Interviewer: The target is thioredoxin: MPQETTVRPLTTVTDATFAELVLTGDRPVVVDFWAEWCPPCKMIEKSLVELAQEFGDRMVIAKLNSDENPQTTRRYQVMSLPTLLVFRRGEVVGSIVGSRPKLHLRQSLTLHAGL

The starting minibinder is: DDYVEVDLDLLRRYHRIAVRVLRELMRDHPLAGLMRVFLVVYPDPDGEEGALMVAVYQVIRGRGRLIVEFPVDAALEEVERLLRRWMREYRRRQ

Predicted structure:
């Protein structure tokens, strides 16, 4: 049965690894701010995993637990969940707030990443 | 990008309003300092903005636990009732 879970989990980013994994490099990086108690945060995770595969080398999609990583959450003033921040060369170039359908996520991420 | 900044500023304003309302309702309550507020955005099939909820949660050692959640437009009396119910249950566990 090929409906097996071929899920490759999103890259986890923390306060300690944020600069290395998000702020350096040439590819756009999308950071999904989430929390364990946040149901709509979990609603978009499957879509983000699928989009990470679709974008391949053109974009990195990562996740950051907001409760466990208060420094980054505060630095970017994230006050709502879920929030996706799109980074290019260390700068925020766009955001998507709230649980959105996969098509909307694809369109917005493509636009913000300059693809 | 105008879209990004307008959305973030609007959400910051909602967050400030929510914090102010909760501080007023919880004024002088010994547990007020343990509470934190996020906005949580659920899908809204009829709208692009989503359904906006206020989540009041408690952070202990980097772990968050939801206390109550209510719409941003919830009546003040309902918010107060939810918070008072949680406070009674919390005291029983002490």

All structures and outcomes here are computed predictions, unconfirmed by experiment.

Is the variant changing binder aspartate 1 to glutamate and arginine 63 to asparagine worth pursuing?

Designer: Not for binding, which is predicted to be about unchanged, so the starting design stays. Glu1, in a loop, newly grazes target His104, while strand position 63 gives up a faint touch on target Glu68. Binder Glu48 and Gly64 also lose backbone hydrogen bonds to target Arg100 and Asp67, with no evident net cost.

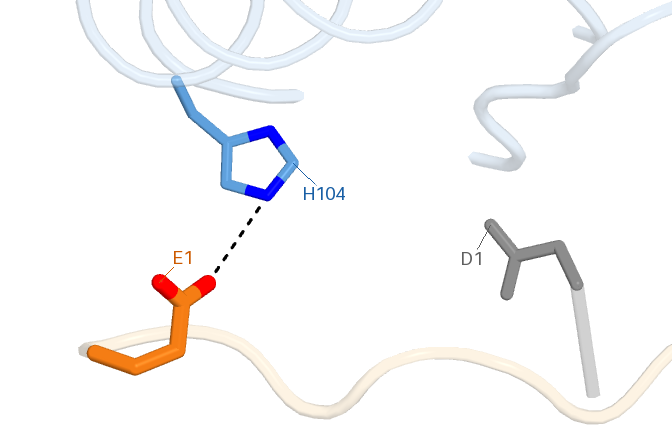
Aspartate 1 to glutamate near target His104, with the old side chain gray, the new one orange and the target blue. The close-ups each come from a single predicted structure, whose polar contacts are dashed; a bond that most other predictions lack is treated as absent in the text.

Interviewer: Is leucine 66 to methionine a neutral change for binding?

Designer: Yes, it is predicted to be neutral, and it is not kept. Either hydrophobic side chain reaches from the binder's third strand to rest against target Trp37.

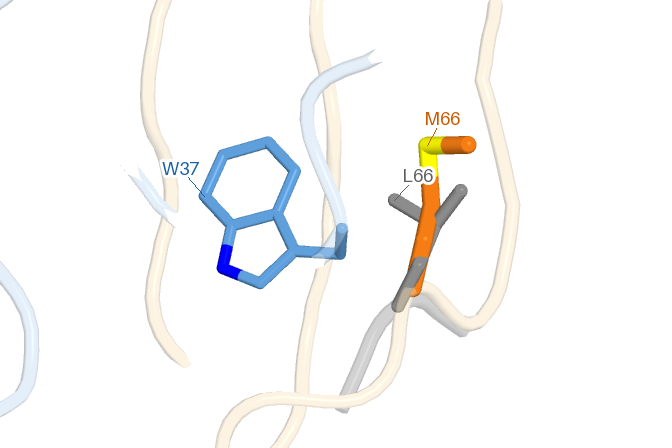
Leucine 66 to methionine beside target Trp37.

Interviewer: What is your best estimate for leucine 8 to methionine: does it strengthen, weaken or preserve binding?

Designer: It strengthens binding, by this prediction, and gives the best design so far. In the binder's first helix, Leu8 has no steady target contact, whereas Met8 just reaches target Val97. A longer, more flexible side chain may help, though the contact is light.

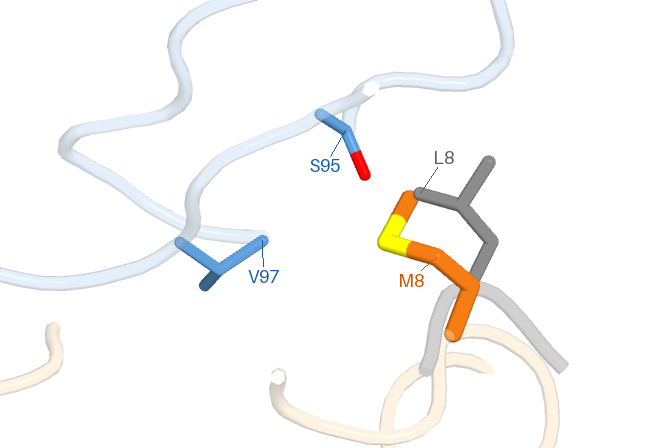
Leucine 8 to methionine with target Ser95 and Val97.

Interviewer: With phenylalanine 38 to aspartate and leucine 39 to aspartate, does the variant bind less or more avidly than the best design so far?

Designer: Far less avidly, as modelled, so it is dropped. In the binder's first strand, Phe38 normally nestles among target Trp37, Ser66, Thr73, Val78, Met79 and Leu81, while Leu39 pairs its backbone with target Met79 and Leu81. The variant cannot be placed reliably on the target. Burying negative charges on this largely hydrophobic surface is probably costly, but neither substitution can be blamed alone.

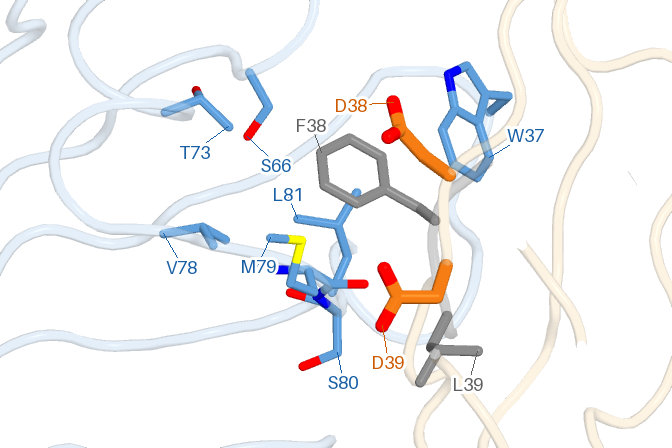
Phenylalanine 38 and leucine 39, each changed to aspartate, overlaid on the earlier pose near target Trp37, Met79 and Leu81.

Interviewer: Is the methionine 87 to lysine variant worth pursuing?

Designer: Yes, it is predicted to bind better and becomes the best design so far. Neither residue, in the binder's second helix, holds a steady contact with the target, so contacts don't explain the gain.

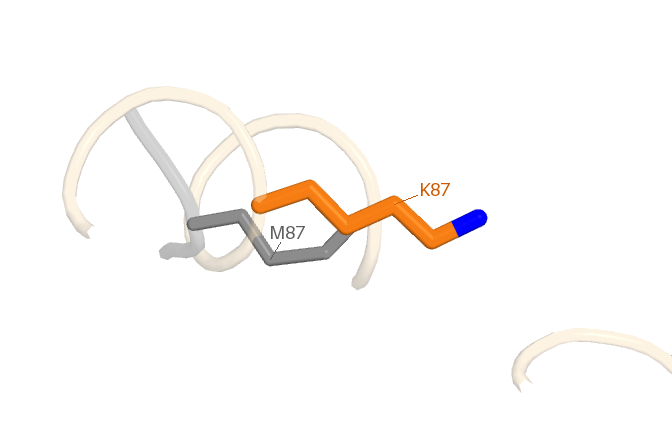
Methionine 87 to lysine, with no target residue close enough to draw.

Interviewer: Are glutamine 58 to methionine and isoleucine 67 to alanine, taken together, neutral?

Designer: No, the predicted benefit is large, and both carry forward. These positions, on the second and third strands, have no steady target contact before or after, but the binder sits differently. Its Val40 gains contact with target Cys38, Leu52 with target Arg100, and Val59 with target Trp37. Meanwhile binder Leu11, Tyr42 and Pro43 ease away from target Val97, Pro39 and Met43, respectively. Repacking within the binder may cause the shift, though each substitution's share is unknown.

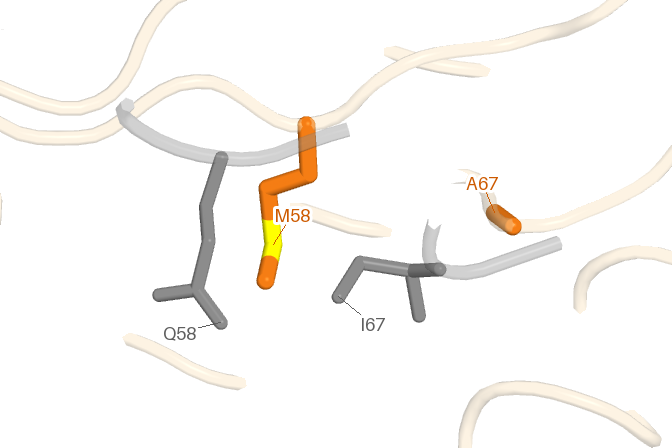
Glutamine 58 to methionine and isoleucine 67 to alanine, with the old binder overlaid on the new pose.

Interviewer: Would you estimate that valine 41 to glutamine strengthens, weakens or preserves binding?

Designer: It weakens binding greatly, by this prediction, so valine stays. In the first strand, Val41 forms backbone hydrogen bonds with target Leu81 and Ser99 and lies against target Gly98. Gln41 keeps the Leu81 and Gly98 contacts but loses the Ser99 bond, and the shifted pose separates binder Val40 from target Cys38. Compact, strand-favoring valine probably supports this close backbone pairing better than a long polar residue.

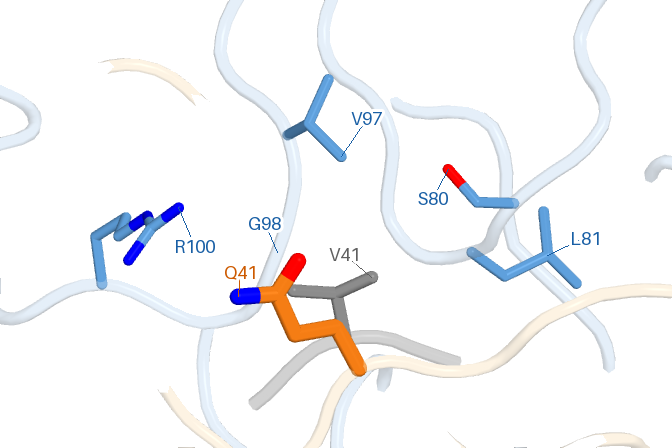
Valine 41 to glutamine with target Leu81, Val97 and Gly98.

Interviewer: Does valine 79 to isoleucine make the design bind less or more avidly?

Designer: About equally avidly, as computed, and it is not adopted. This second-helix position makes no lasting target contact with either side chain.

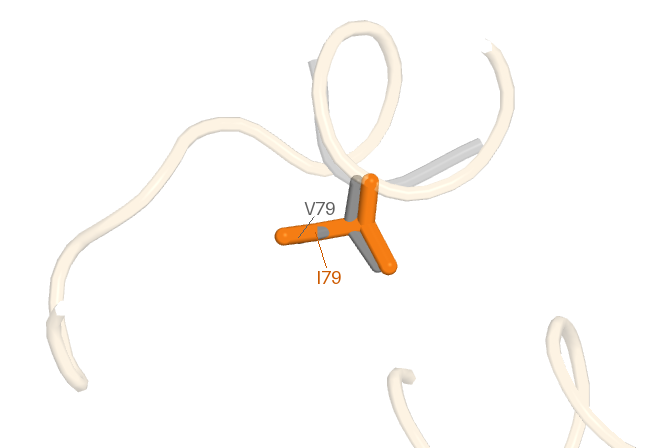
Valine 79 to isoleucine, with no target residue close enough to draw.

Interviewer: Is leucine 39 to serine worth pursuing?

Designer: Not for predicted binding, which is about the same, so leucine remains. Serine preserves the backbone hydrogen bonds to target Met79 and Leu81, and replaces packing against target Ser80 with a hydrogen bond. The backbone seems to matter more here than a hydrophobic side chain.

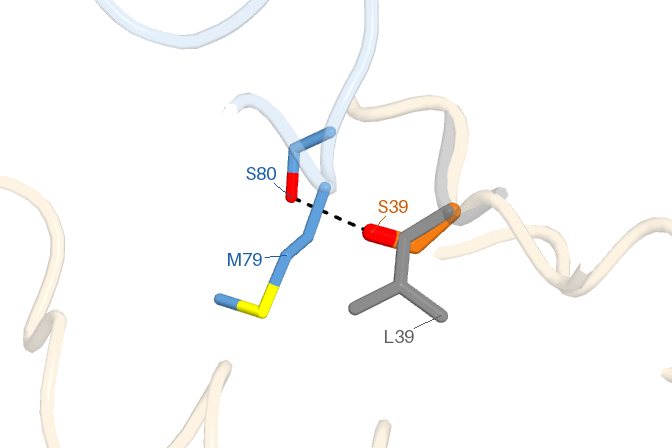
Leucine 39 to serine beside target Met79 and Ser80.

Interviewer: Is it neutral to revert methionine 8 to leucine and methionine 58 to glutamine?

Designer: No, it is predicted to be highly detrimental, so both methionines stay. Binder Met8 now sits against target Val97, whereas Leu8 only skims Val97 and nearby Ser95. Position 58 has no steady target contact either way. The pose slips back toward the earlier arrangement, losing contacts with target Cys38 and Arg100 and the backbone bond to target Ser99. Binder Ala67 apparently cannot hold the newer pose without the methionines, but this variant doesn't separate their roles.

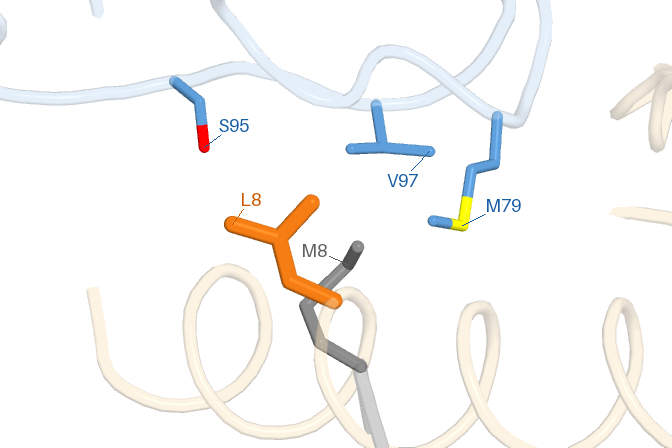
Methionine 8 to leucine with target Met79, Ser95 and Val97.

Interviewer: What is your estimate for leucine 11 to lysine with arginine 63 to histidine: stronger, weaker or preserved binding?

Designer: Much weaker, by this prediction, and both are discarded. Leu11, in the first helix, lightly touches target Met79, Ser80 and Val97; Lys11 presses against Val97. Position 63 loses a glancing contact with target Trp37, and binder Tyr3 and Leu52 part from target His104 and Arg100. A charge beside that hydrophobic patch may be unfavorable, although the histidine could also contribute.

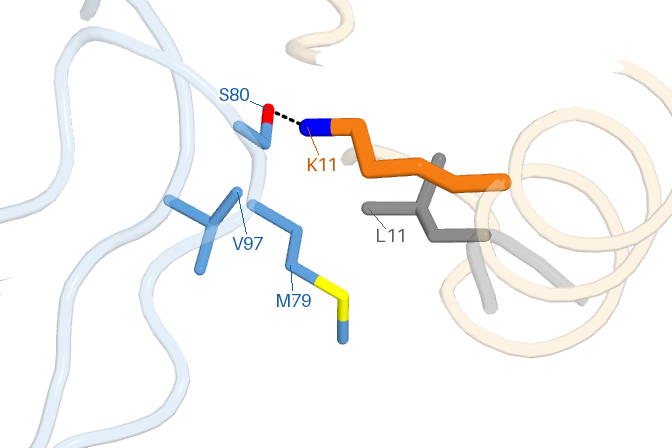
Leucine 11 to lysine with target Met79, Ser80 and Val97.

Interviewer: Does the tyrosine 3 to phenylalanine variant bind less or more avidly than the best design so far?

Designer: About equally avidly, in the prediction, so it is set aside. In the binder's opening loop, Tyr3 lies against target Pro101 and His104, and Phe3 against target His104 and Gln107. The hydroxyl appears dispensable.

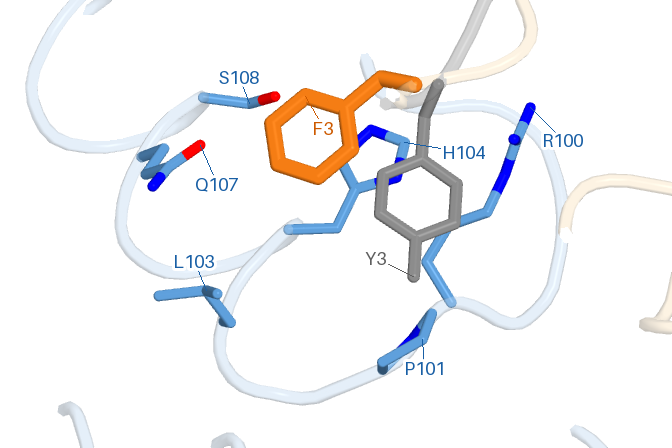
Tyrosine 3 to phenylalanine near target Pro101, His104 and Gln107.

Interviewer: Is leucine 11 to phenylalanine with leucine 39 to tyrosine worth pursuing?

Designer: No, it is expected to bind worse, and both leucines stay. Each new ring packs against target Met79 and Ser80, and position 39 keeps its backbone bonds. However, binder Met8 loses its contact with target Val97, as does binder Arg12 with target Met79. The rings may crowd the same patch and displace the first helix, though neither is tested alone.

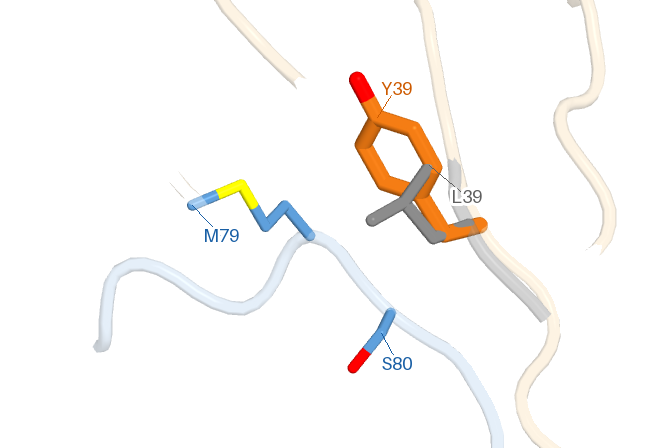
Leucine 39 to tyrosine beside target Met79 and Ser80.

Interviewer: Is methionine 8 to glutamate with aspartate 46 to asparagine neutral for binding?

Designer: Yes, neutral as modelled, and neither is kept. Glu8 rests on target Val97 as Met8 does, and loop position 46 has no steady target contact in either form. Both methionine and glutamate have a flexible stem, so reach may matter more than hydrophobicity at position 8.

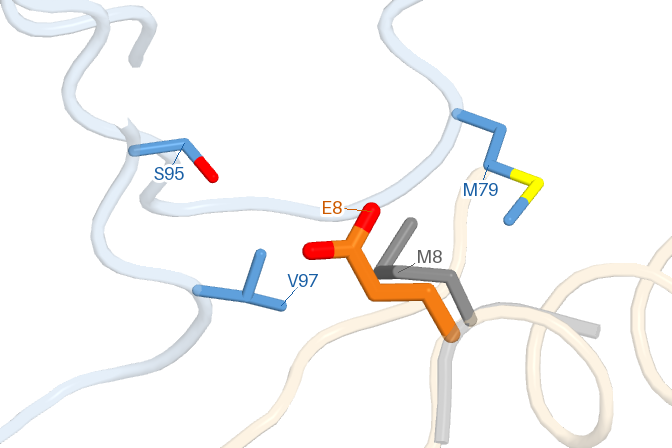
Methionine 8 to glutamate with target Met79, Ser95 and Val97.

Interviewer: Would you expect tyrosine 3 to asparagine to strengthen, weaken or preserve binding?

Designer: It roughly preserves binding, by this prediction, and tyrosine stays. Asn3 gives up the contacts with target Pro101 and His104, suggesting that they contribute little.

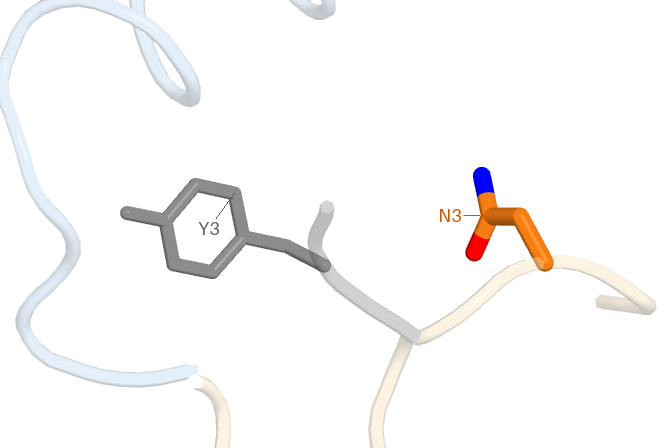
Tyrosine 3 to asparagine, with the old binder overlaid on the new pose.

Interviewer: Does the valine 40 to aspartate variant bind less or more avidly?

Designer: Far less avidly, as predicted, so it is rejected. In the first strand, Val40 fits against target Trp37, Cys38 and Pro40. Aspartate keeps the latter contacts but loses Trp37, and probably pays to shed water from its charge in this nonpolar site.

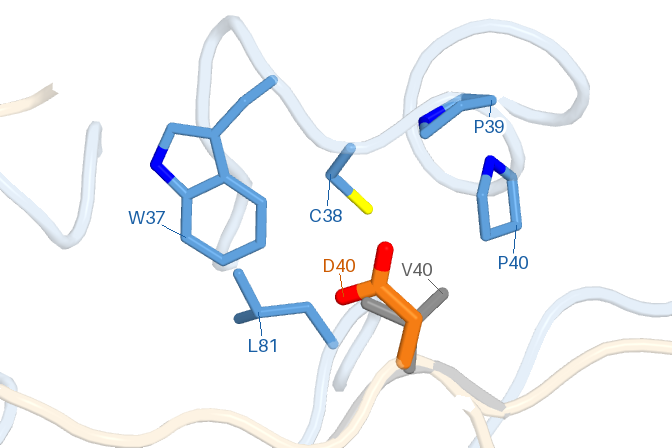
Valine 40 to aspartate among target Trp37, Cys38 and Pro40.

Interviewer: Which design is best overall?

Designer: The one carrying leucine 8 to methionine, glutamine 58 to methionine, isoleucine 67 to alanine and methionine 87 to lysine. It is predicted to bind far better than the start, with a confidently modelled interface. Its sequence is: DDYVEVDMDLLRRYHRIAVRVLRELMRDHPLAGLMRVFLVVYPDPDGEEGALMVAVYMVIRGRGRLAVEFPVDAALEEVERLLRRWKREYRRRQ

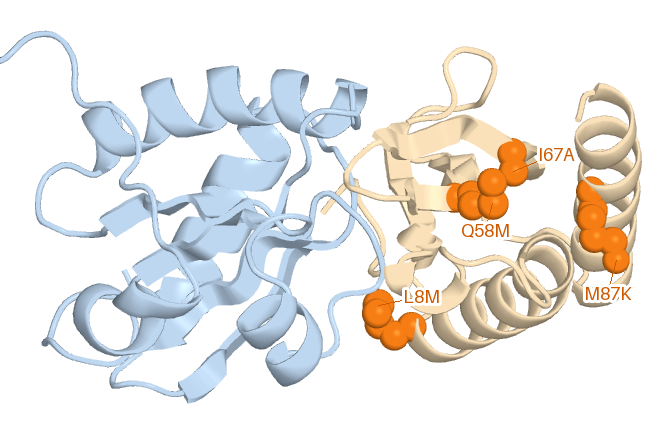
The final complex, with the target pale blue, the binder pale orange and the substituted side chains as orange spheres.

Interviewer: What does this target want from a binder?

Designer: The predictions favor a strand, binder positions 38 to 41, whose backbone pairs with target Met79, Leu81 and Ser99. Along it they favor aromatic Phe38 and nonpolar Val40 against target Trp37, and compact Val41 over target Gly98. Position 39 accepts leucine or serine.

Alongside, they favor a long, flexible side chain at binder position 8 reaching target Val97, with binder Arg12 and His15 against target Met79. Away from the interface, they favor binder Lys87 and the pairing of Met58 with Ala67, while position 3 is tolerant.

They argue against aspartate at binder position 40 or at 38 and 39 together, and against glutamine at 41. Paired substitutions also suggest caution over lysine at 11, and over bulky rings at both 11 and 39.